Mutations in a minibinder designed against a Pseudonocardia ASCH domain-containing protein

The target is an ASCH domain-containing protein from Pseudonocardia, possibly a single domain of it: MSLDWASVLDRYRGGRTVRPLVGSSTLRVEVDGDALVVTQRLWRAEVTRSELQVALDLLGDRGAQVGAVGFSEELRRHYSGGPQVQPTCSRTPNLSAVVLVDLGHLRV

The starting binder is: MSREEIKRAARELLAQVMRELAARGERMSEEMYRILYRIVVENPSLTLEDVQRIYNRIADEGV

Computed backbone of the complex, before any changes:
């Protein structure tokens, strides 16, 4: 399934507050070219269109059956190239899952 | 190690953490840098992997 980028741009144009997968913080999502920029008090991270598409491809049609935290861990393993998650993983897997939840592809 | 050597080592370690984050489109805030700097200066035996774990833990808690 291809990501509907026009819909993504429409949703996040001008910024949008979203919930994290875990905890009580507040995340801000904004569009920056072919990326989303997610901002929190202690960090800022980009999630690109292609990274979101990788996440969507990995998820497939499992959105109703897979929890968002579990999916984010699966995605971390994907980026690690093996069964062990690297302790140095970026926030990309977590934030990809956050965005997929907000887009309605994945349940919390 | 002298106090100045400890501080220099901490800055170098955090610079390496920041380079690895930047390679993946991520950046810590100035506040996060100051938090980690204090931790590393107070615990000079921490490795790069240790600091990355501490960063991720703090970042995941969202505070």
């Amino acid at each position: 399934m291809s990501l509907d980028w026009a819909s993504v741009l429409d949703r996040y144009r001008g910024g949008r507050t979203v919930r994290p997968l875990v905890g009580s913080s507040t995340l801000r999502v904004e569009v920056d070219g072919d990326a989303l920029v997610v901002t929190q008090r202690l960090w800022r991270a980009e999630v690109t269109r292609s990274e979101l598409q990788v996440a969507l491809d990995l998820l497939g049609d499992r959105g109703a059956q897979v929890g968002a935290v579990g999916f984010s861990e699966e995605l971390r393993r994907h980026y690690s190239g093996g069964p062990q998650v690297q302790p140095t993983c970026s926030r990309t897997p977590n934030l990809s899952a956050v965005v997929l939840v907000d887009l309605g592809h994945l349940r919390v | 190690m002298s106090r100045e050597e400890i501080k220099r080592a901490a800055r170098e370690l955090l610079a390496q953490v920041m380079r690895e984050l930047a390679a993946r489109g991520e950046r810590m805030s100035e506040e996060m840098y100051r938090i980690l700097y204090r931790i590393v200066v107070e615990n000079p035996s921490l490795t790069l992997e240790d600091v990355q774990r501490i960063y991720n833990r703090i970042a995941d808690e969202g505070v």

All structures and binding outcomes here are computer predictions rather than experimental measurements.

The first candidate puts valine in place of the binder's Ile35, in helix 2, and histidine in place of Tyr55, in helix 3. It ranks far lower than the starting design, with no reliably modelled complex. Ile35 only grazes the target's Leu42, and Tyr55 its Trp43 and Arg91, so these contacts explain little and neither mutation can be singled out.

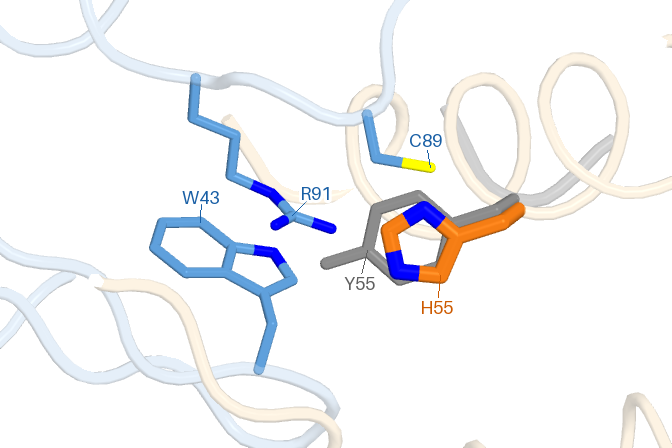
Histidine in place of Tyr55, with the old side chain gray, the new one orange and the target's Trp43, Cys89 and Arg91 blue. Each close-up shows one of several predicted models, with close polar atoms joined by dashes; a bond that most other predictions lack is treated as absent in the text.

With aspartate in place of the binder's Glu26 and alanine in place of Met32, predicted binding is much weaker. Glu26, in the loop after helix 1, lies against the target's Ala45 and Arg91 and hydrogen-bonds to the Arg91 backbone, while Met32, in helix 2, rests on target Leu42. Both side chains shorten, and either change could account for the binder's now uncertain placement.

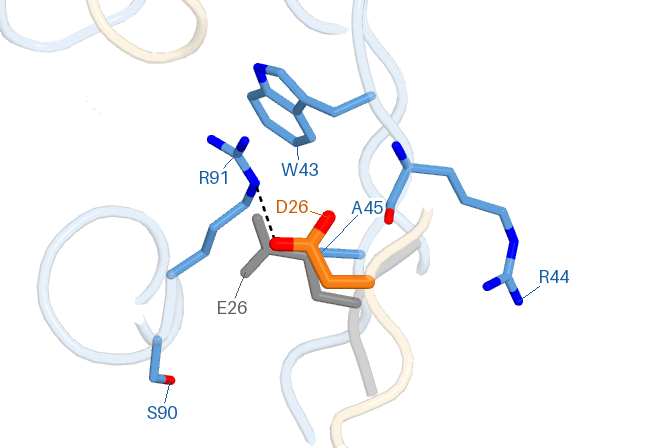
Aspartate in place of Glu26, with target Ala45, Ser90 and Arg91.

Leucine in place of the binder's Glu31 and alanine in place of Gln52 together come out ahead in the prediction. Position 31, in helix 2, gives up a salt bridge to the target's Arg41 but stays against Leu42, a natural partner for leucine. In helix 3, Gln52 meets target Thr88, whereas the smaller alanine also meets Cys89, perhaps by allowing a closer approach. Binder Asp60 gains a hydrogen bond to target Asn94, and binder Gly25 loses its backbone bond to target Glu46. The pair becomes the running best.

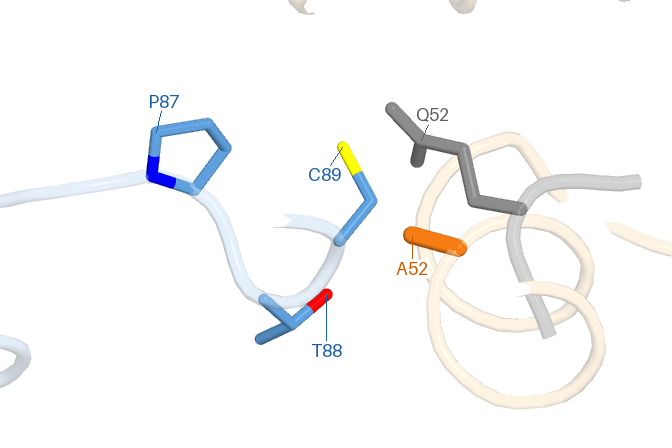
Alanine in place of Gln52, with target Pro87, Thr88 and Cys89.

Aspartate in place of the binder's Tyr55 is predicted to be very harmful. In the running best, the tyrosine leans on the target's Cys89. A short, charged side chain probably cannot replace that nonpolar surface, and no dependable binding arrangement emerges.

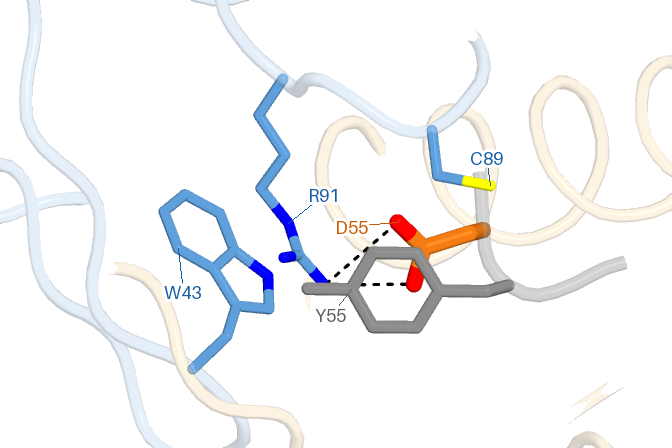
Aspartate in place of Tyr55, with target Trp43, Cys89 and Arg91.

A candidate with leucine in place of the binder's Arg24 and isoleucine in place of Ala59 falls far behind in the prediction, its position unresolved. Arg24, in helix 1, lies along the target's Gln86, Pro87 and Ser90 and hydrogen-bonds to Ser90. Ala59, in helix 3, sits against target Trp43 and Arg91, with its backbone bonded to Trp43. Lost hydrogen bonding at 24 or crowding at 59 could be responsible.

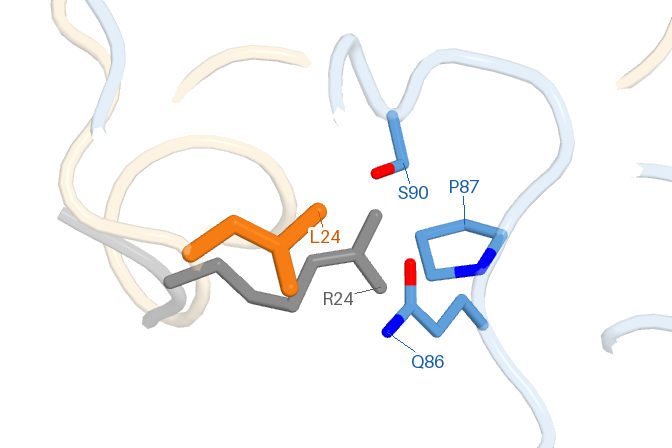
Leucine in place of Arg24, laid onto the earlier pose, with target Gln86, Pro87 and Ser90.

Methionine in place of the binder's Arg24 ranks far lower. The binder docks differently, with methionine against the target's Gln40 and Trp43, away from Gln86, Pro87 and Ser90. Methionine is also long and flexible, so arginine's charged, hydrogen-bonding tip is likely what matters.

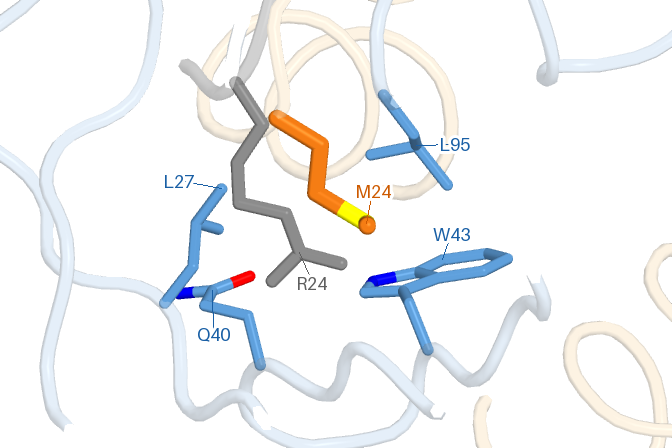
Methionine in place of Arg24, with the old binder laid onto the new pose, near target Gln40 and Trp43.

Tyrosine in place of the binder's Met32 is expected to hurt greatly, and leaves the docking uncertain. Methionine can bend to fit against the target's Leu42, which a broad, rigid ring may be unable to do.

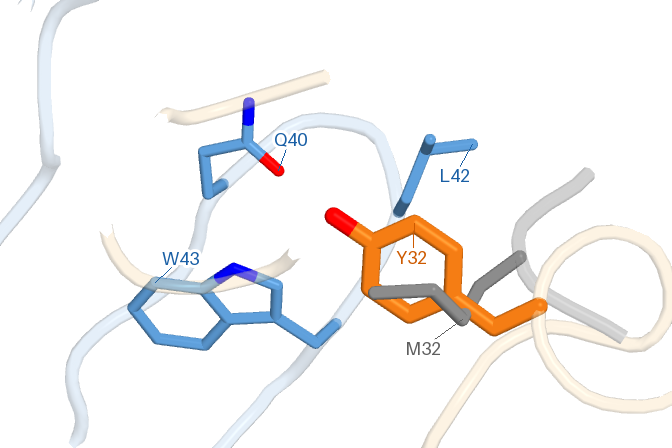
Tyrosine in place of Met32, with target Gln40, Leu42 and Trp43.

Predicted binding is much weaker with arginine in place of the binder's Tyr55 and leucine in place of Asn56. Arg55 hydrogen-bonds to the backbone of the target's Cys89 but brings positive charge near Arg91. Leu56 touches both residues, yet lacks asparagine's hydrogen bonds to target Arg91 and the Thr88 backbone. The salt bridge to Arg91 passes from binder Asp60 to Glu26, and binder Ala59 loses its bond to target Trp43. Repulsion and lost hydrogen bonds may both contribute.

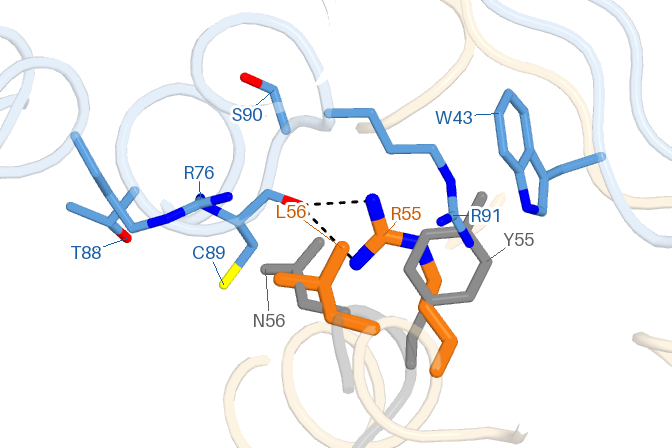
Arginine in place of Tyr55 and leucine in place of Asn56, with target Thr88, Cys89 and Arg91.

Threonine in place of the binder's Glu26, with glutamate in place of Asp60, ranks far lower and yields no trustworthy complex. Glu26 hydrogen-bonds to the target's Ser90 and Arg91 backbone, while Asp60 makes a salt bridge with Arg91 and a hydrogen bond to Asn94. A change of reach at either position could upset these bonds.

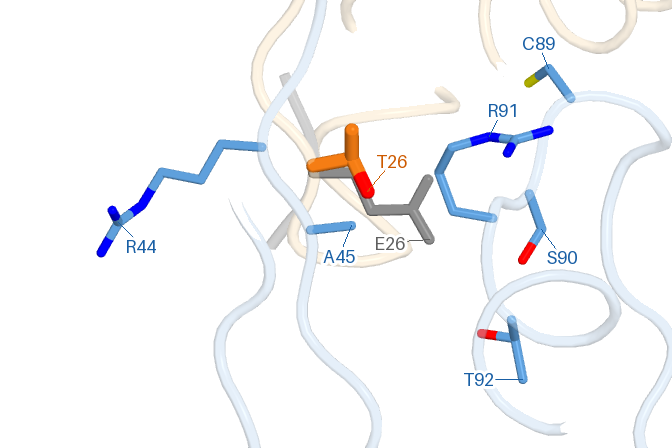
Threonine in place of Glu26, laid onto the earlier pose, with target Ala45, Ser90 and Arg91.

Combining tyrosine in place of the binder's Arg24 with valine in place of Met32 is predicted to be very harmful, and the binder finds no settled position. Tyrosine removes the charge beside the target's Ser90, and valine has less reach toward its Leu42. The result fits the earlier losses at both positions without separating them.

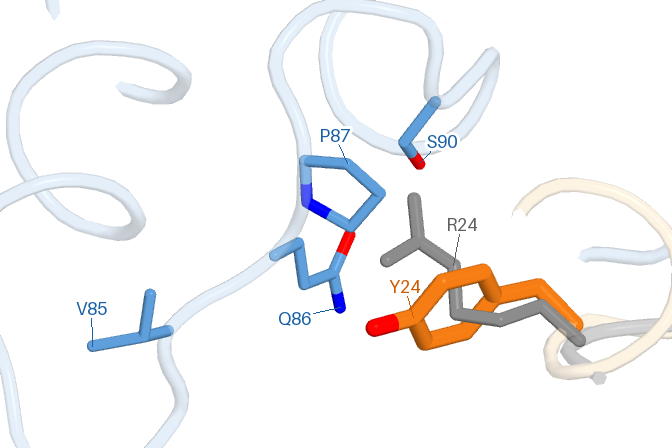
Tyrosine in place of Arg24, laid onto the earlier pose, with target Gln86, Pro87 and Ser90.

Arginine in place of the binder's Glu49 comes out behind in the prediction. Neither residue keeps a consistent contact with the target from this helix 3 position, and binder Gly25 regains its bond to target Glu46, so the contacts do not explain the loss.

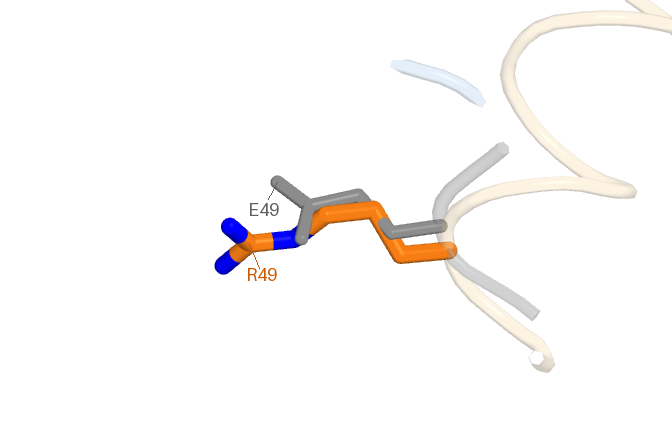
Arginine in place of Glu49, with no target residue near enough to be drawn.

With arginine in place of the binder's Glu42, predicted binding is stronger. This helix 2 position has no lasting contact with the target before or after, so the benefit is presumably indirect. The candidate becomes the running best.

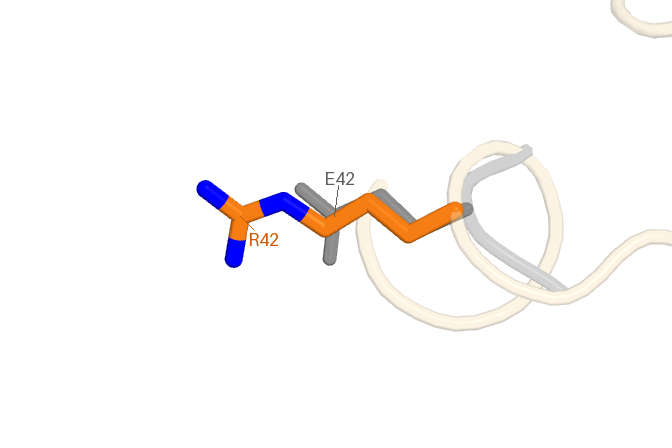
Arginine in place of Glu42, with no target residue near enough to be drawn.

Alanine in place of the binder's Glu20 and glutamate in place of Leu31 together rank far lower. Ala20, in helix 1, brushes the target's Thr88, where glutamate made no regular contact, and Glu31 restores the salt bridge to target Arg41. The binder shifts, and its Leu21 leaves target Cys89 while its Glu26 trades target Ser90 for a salt bridge with Arg91.

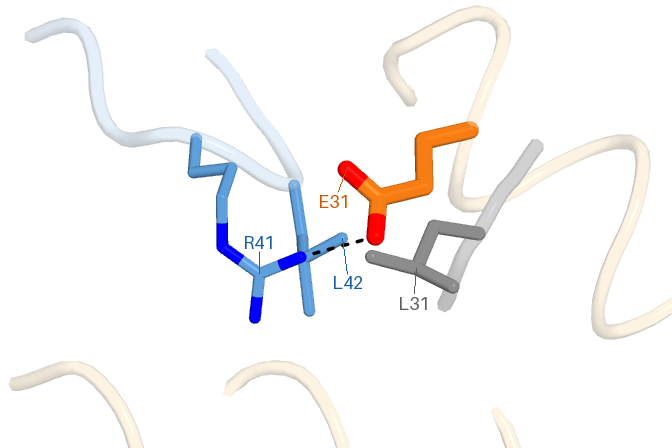
Glutamate in place of Leu31, with target Arg41 and Leu42.

Glutamate in place of the binder's Leu31, made alone, is expected to hurt. The salt bridge to the target's Arg41 returns, but the contacts with its Cys89 and Ser90 are lost as before. A nonpolar partner for target Leu42 thus seems worth more than an ion pair that must compete with water. The larger drop in the previous candidate suggests an added cost from Ala20.

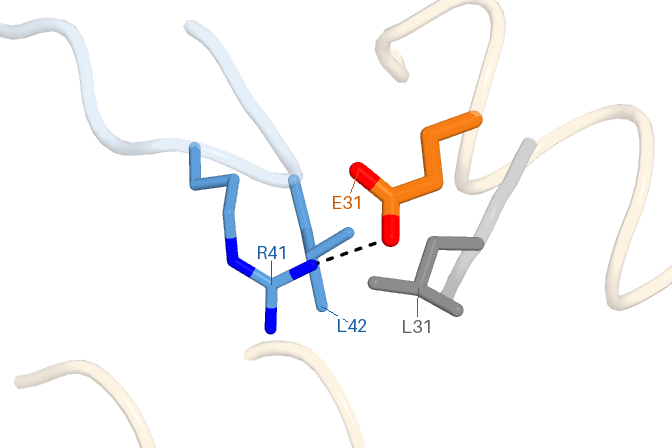
Glutamate in place of Leu31 as a single mutation, with target Arg41 and Leu42.

Asparagine in place of the binder's Glu61 falls far behind in the prediction. From the end of helix 3, both residues merely skim the target's Val22, Gly23 and Ser25, leaving the size of the loss unexplained.

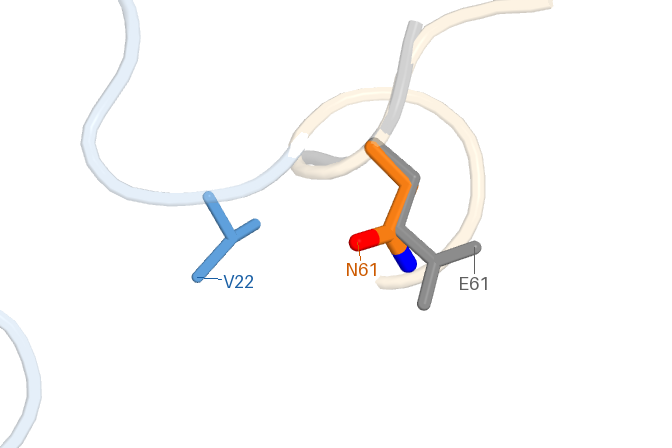
Asparagine in place of Glu61, with target Val22.

Aspartate in place of the binder's Glu26, together with arginine in place of Glu61, ranks higher. Asp26 stays against the target's Ala45 and hydrogen-bonds to the Glu46 backbone, giving up Ser90 and Arg91. Arg61 makes fuller contact with target Val22, plausibly through its long stem, and its backbone bonds to Ser25. Binder Gly25 also gains a bond to target Arg44. Neither mutation can be credited alone, but the earlier loss with Asp26 may have owed more to Ala32. This pair becomes the running best.

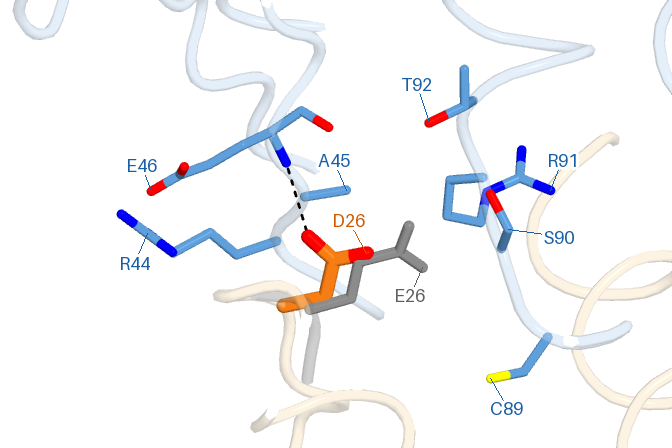
Aspartate in place of Glu26, with target Arg44, Ala45, Glu46, Ser90 and Arg91.

Predicted binding is far weaker with glutamate in place of the binder's Ala52. Alanine fits against the target's Thr88 and Cys89, where added bulk and charge are probably hard to accommodate, and the complex is no longer reliably modelled.

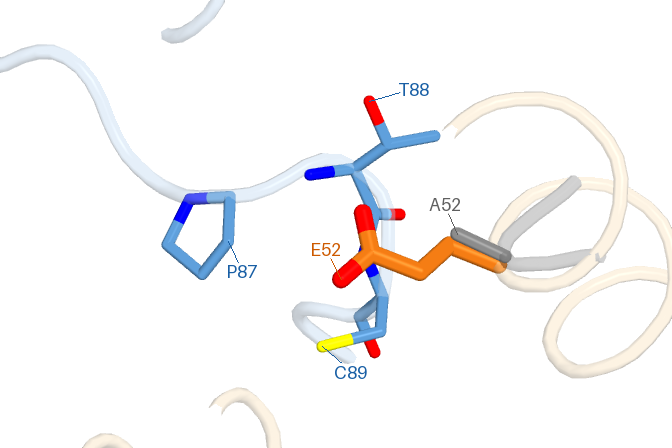
Glutamate in place of Ala52, laid onto the earlier pose, with target Pro87, Thr88 and Cys89.

Methionine in place of the binder's Arg53 is predicted to be harmless, with no clear benefit. Arginine only grazes the target's Thr88, whereas methionine rests on Pro87. Binder Glu49 also reaches Pro87, but Arg24 loses it and Asn56 leaves target Cys89, so the changes may cancel. The running best stands.

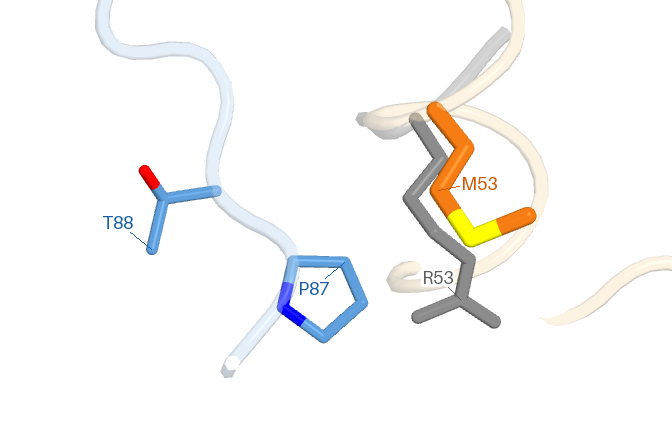
Methionine in place of Arg53, with target Pro87 and Thr88.

The best design overall carries Asp26, Leu31, Arg42, Ala52 and Arg61, and ranks far higher than the start, with a confidently predicted interface. Its sequence is: MSREEIKRAARELLAQVMRELAARGDRMSELMYRILYRIVVRNPSLTLEDVARIYNRIADRGV

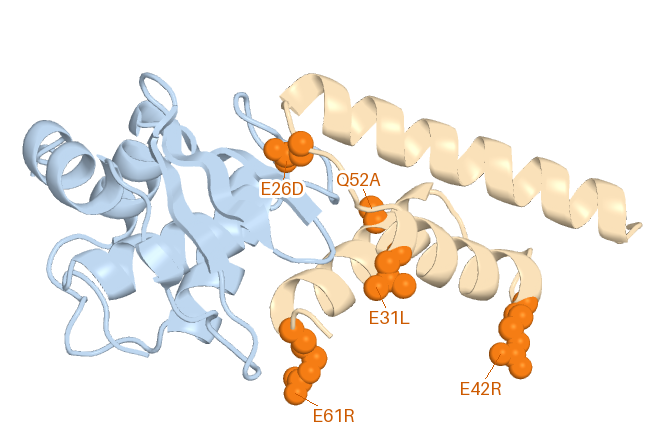
The final complex, with the target pale blue, the binder pale orange and side chains that differ from the start as orange spheres.

Against the target's Leu42, the predictions favor nonpolar side chains: leucine at binder position 31 and flexible methionine at 32. Along the target's Pro87 to Arg91 they favor a small residue at 52, tyrosine at 55 and arginine at 24, which in the best design also forms a salt bridge with target Glu51 and a hydrogen bond to Thr92. Binder Asn56, Ala59 and Asp60 surround target Arg91 and seem worth keeping, though each was changed only alongside another mutation. The binder loop from Gly25 to Ser29 hydrogen-bonds along the target's Arg41 to Glu46, largely through backbone atoms. Asp26 and Arg61 are favored as a pair, and binder Arg42 for reasons the contacts do not reveal.

The predictions argue against uncharged replacements for the binder's Arg24, tyrosine at 32, acidic residues at 31, 52 or 55, arginine at 49 and asparagine at 61.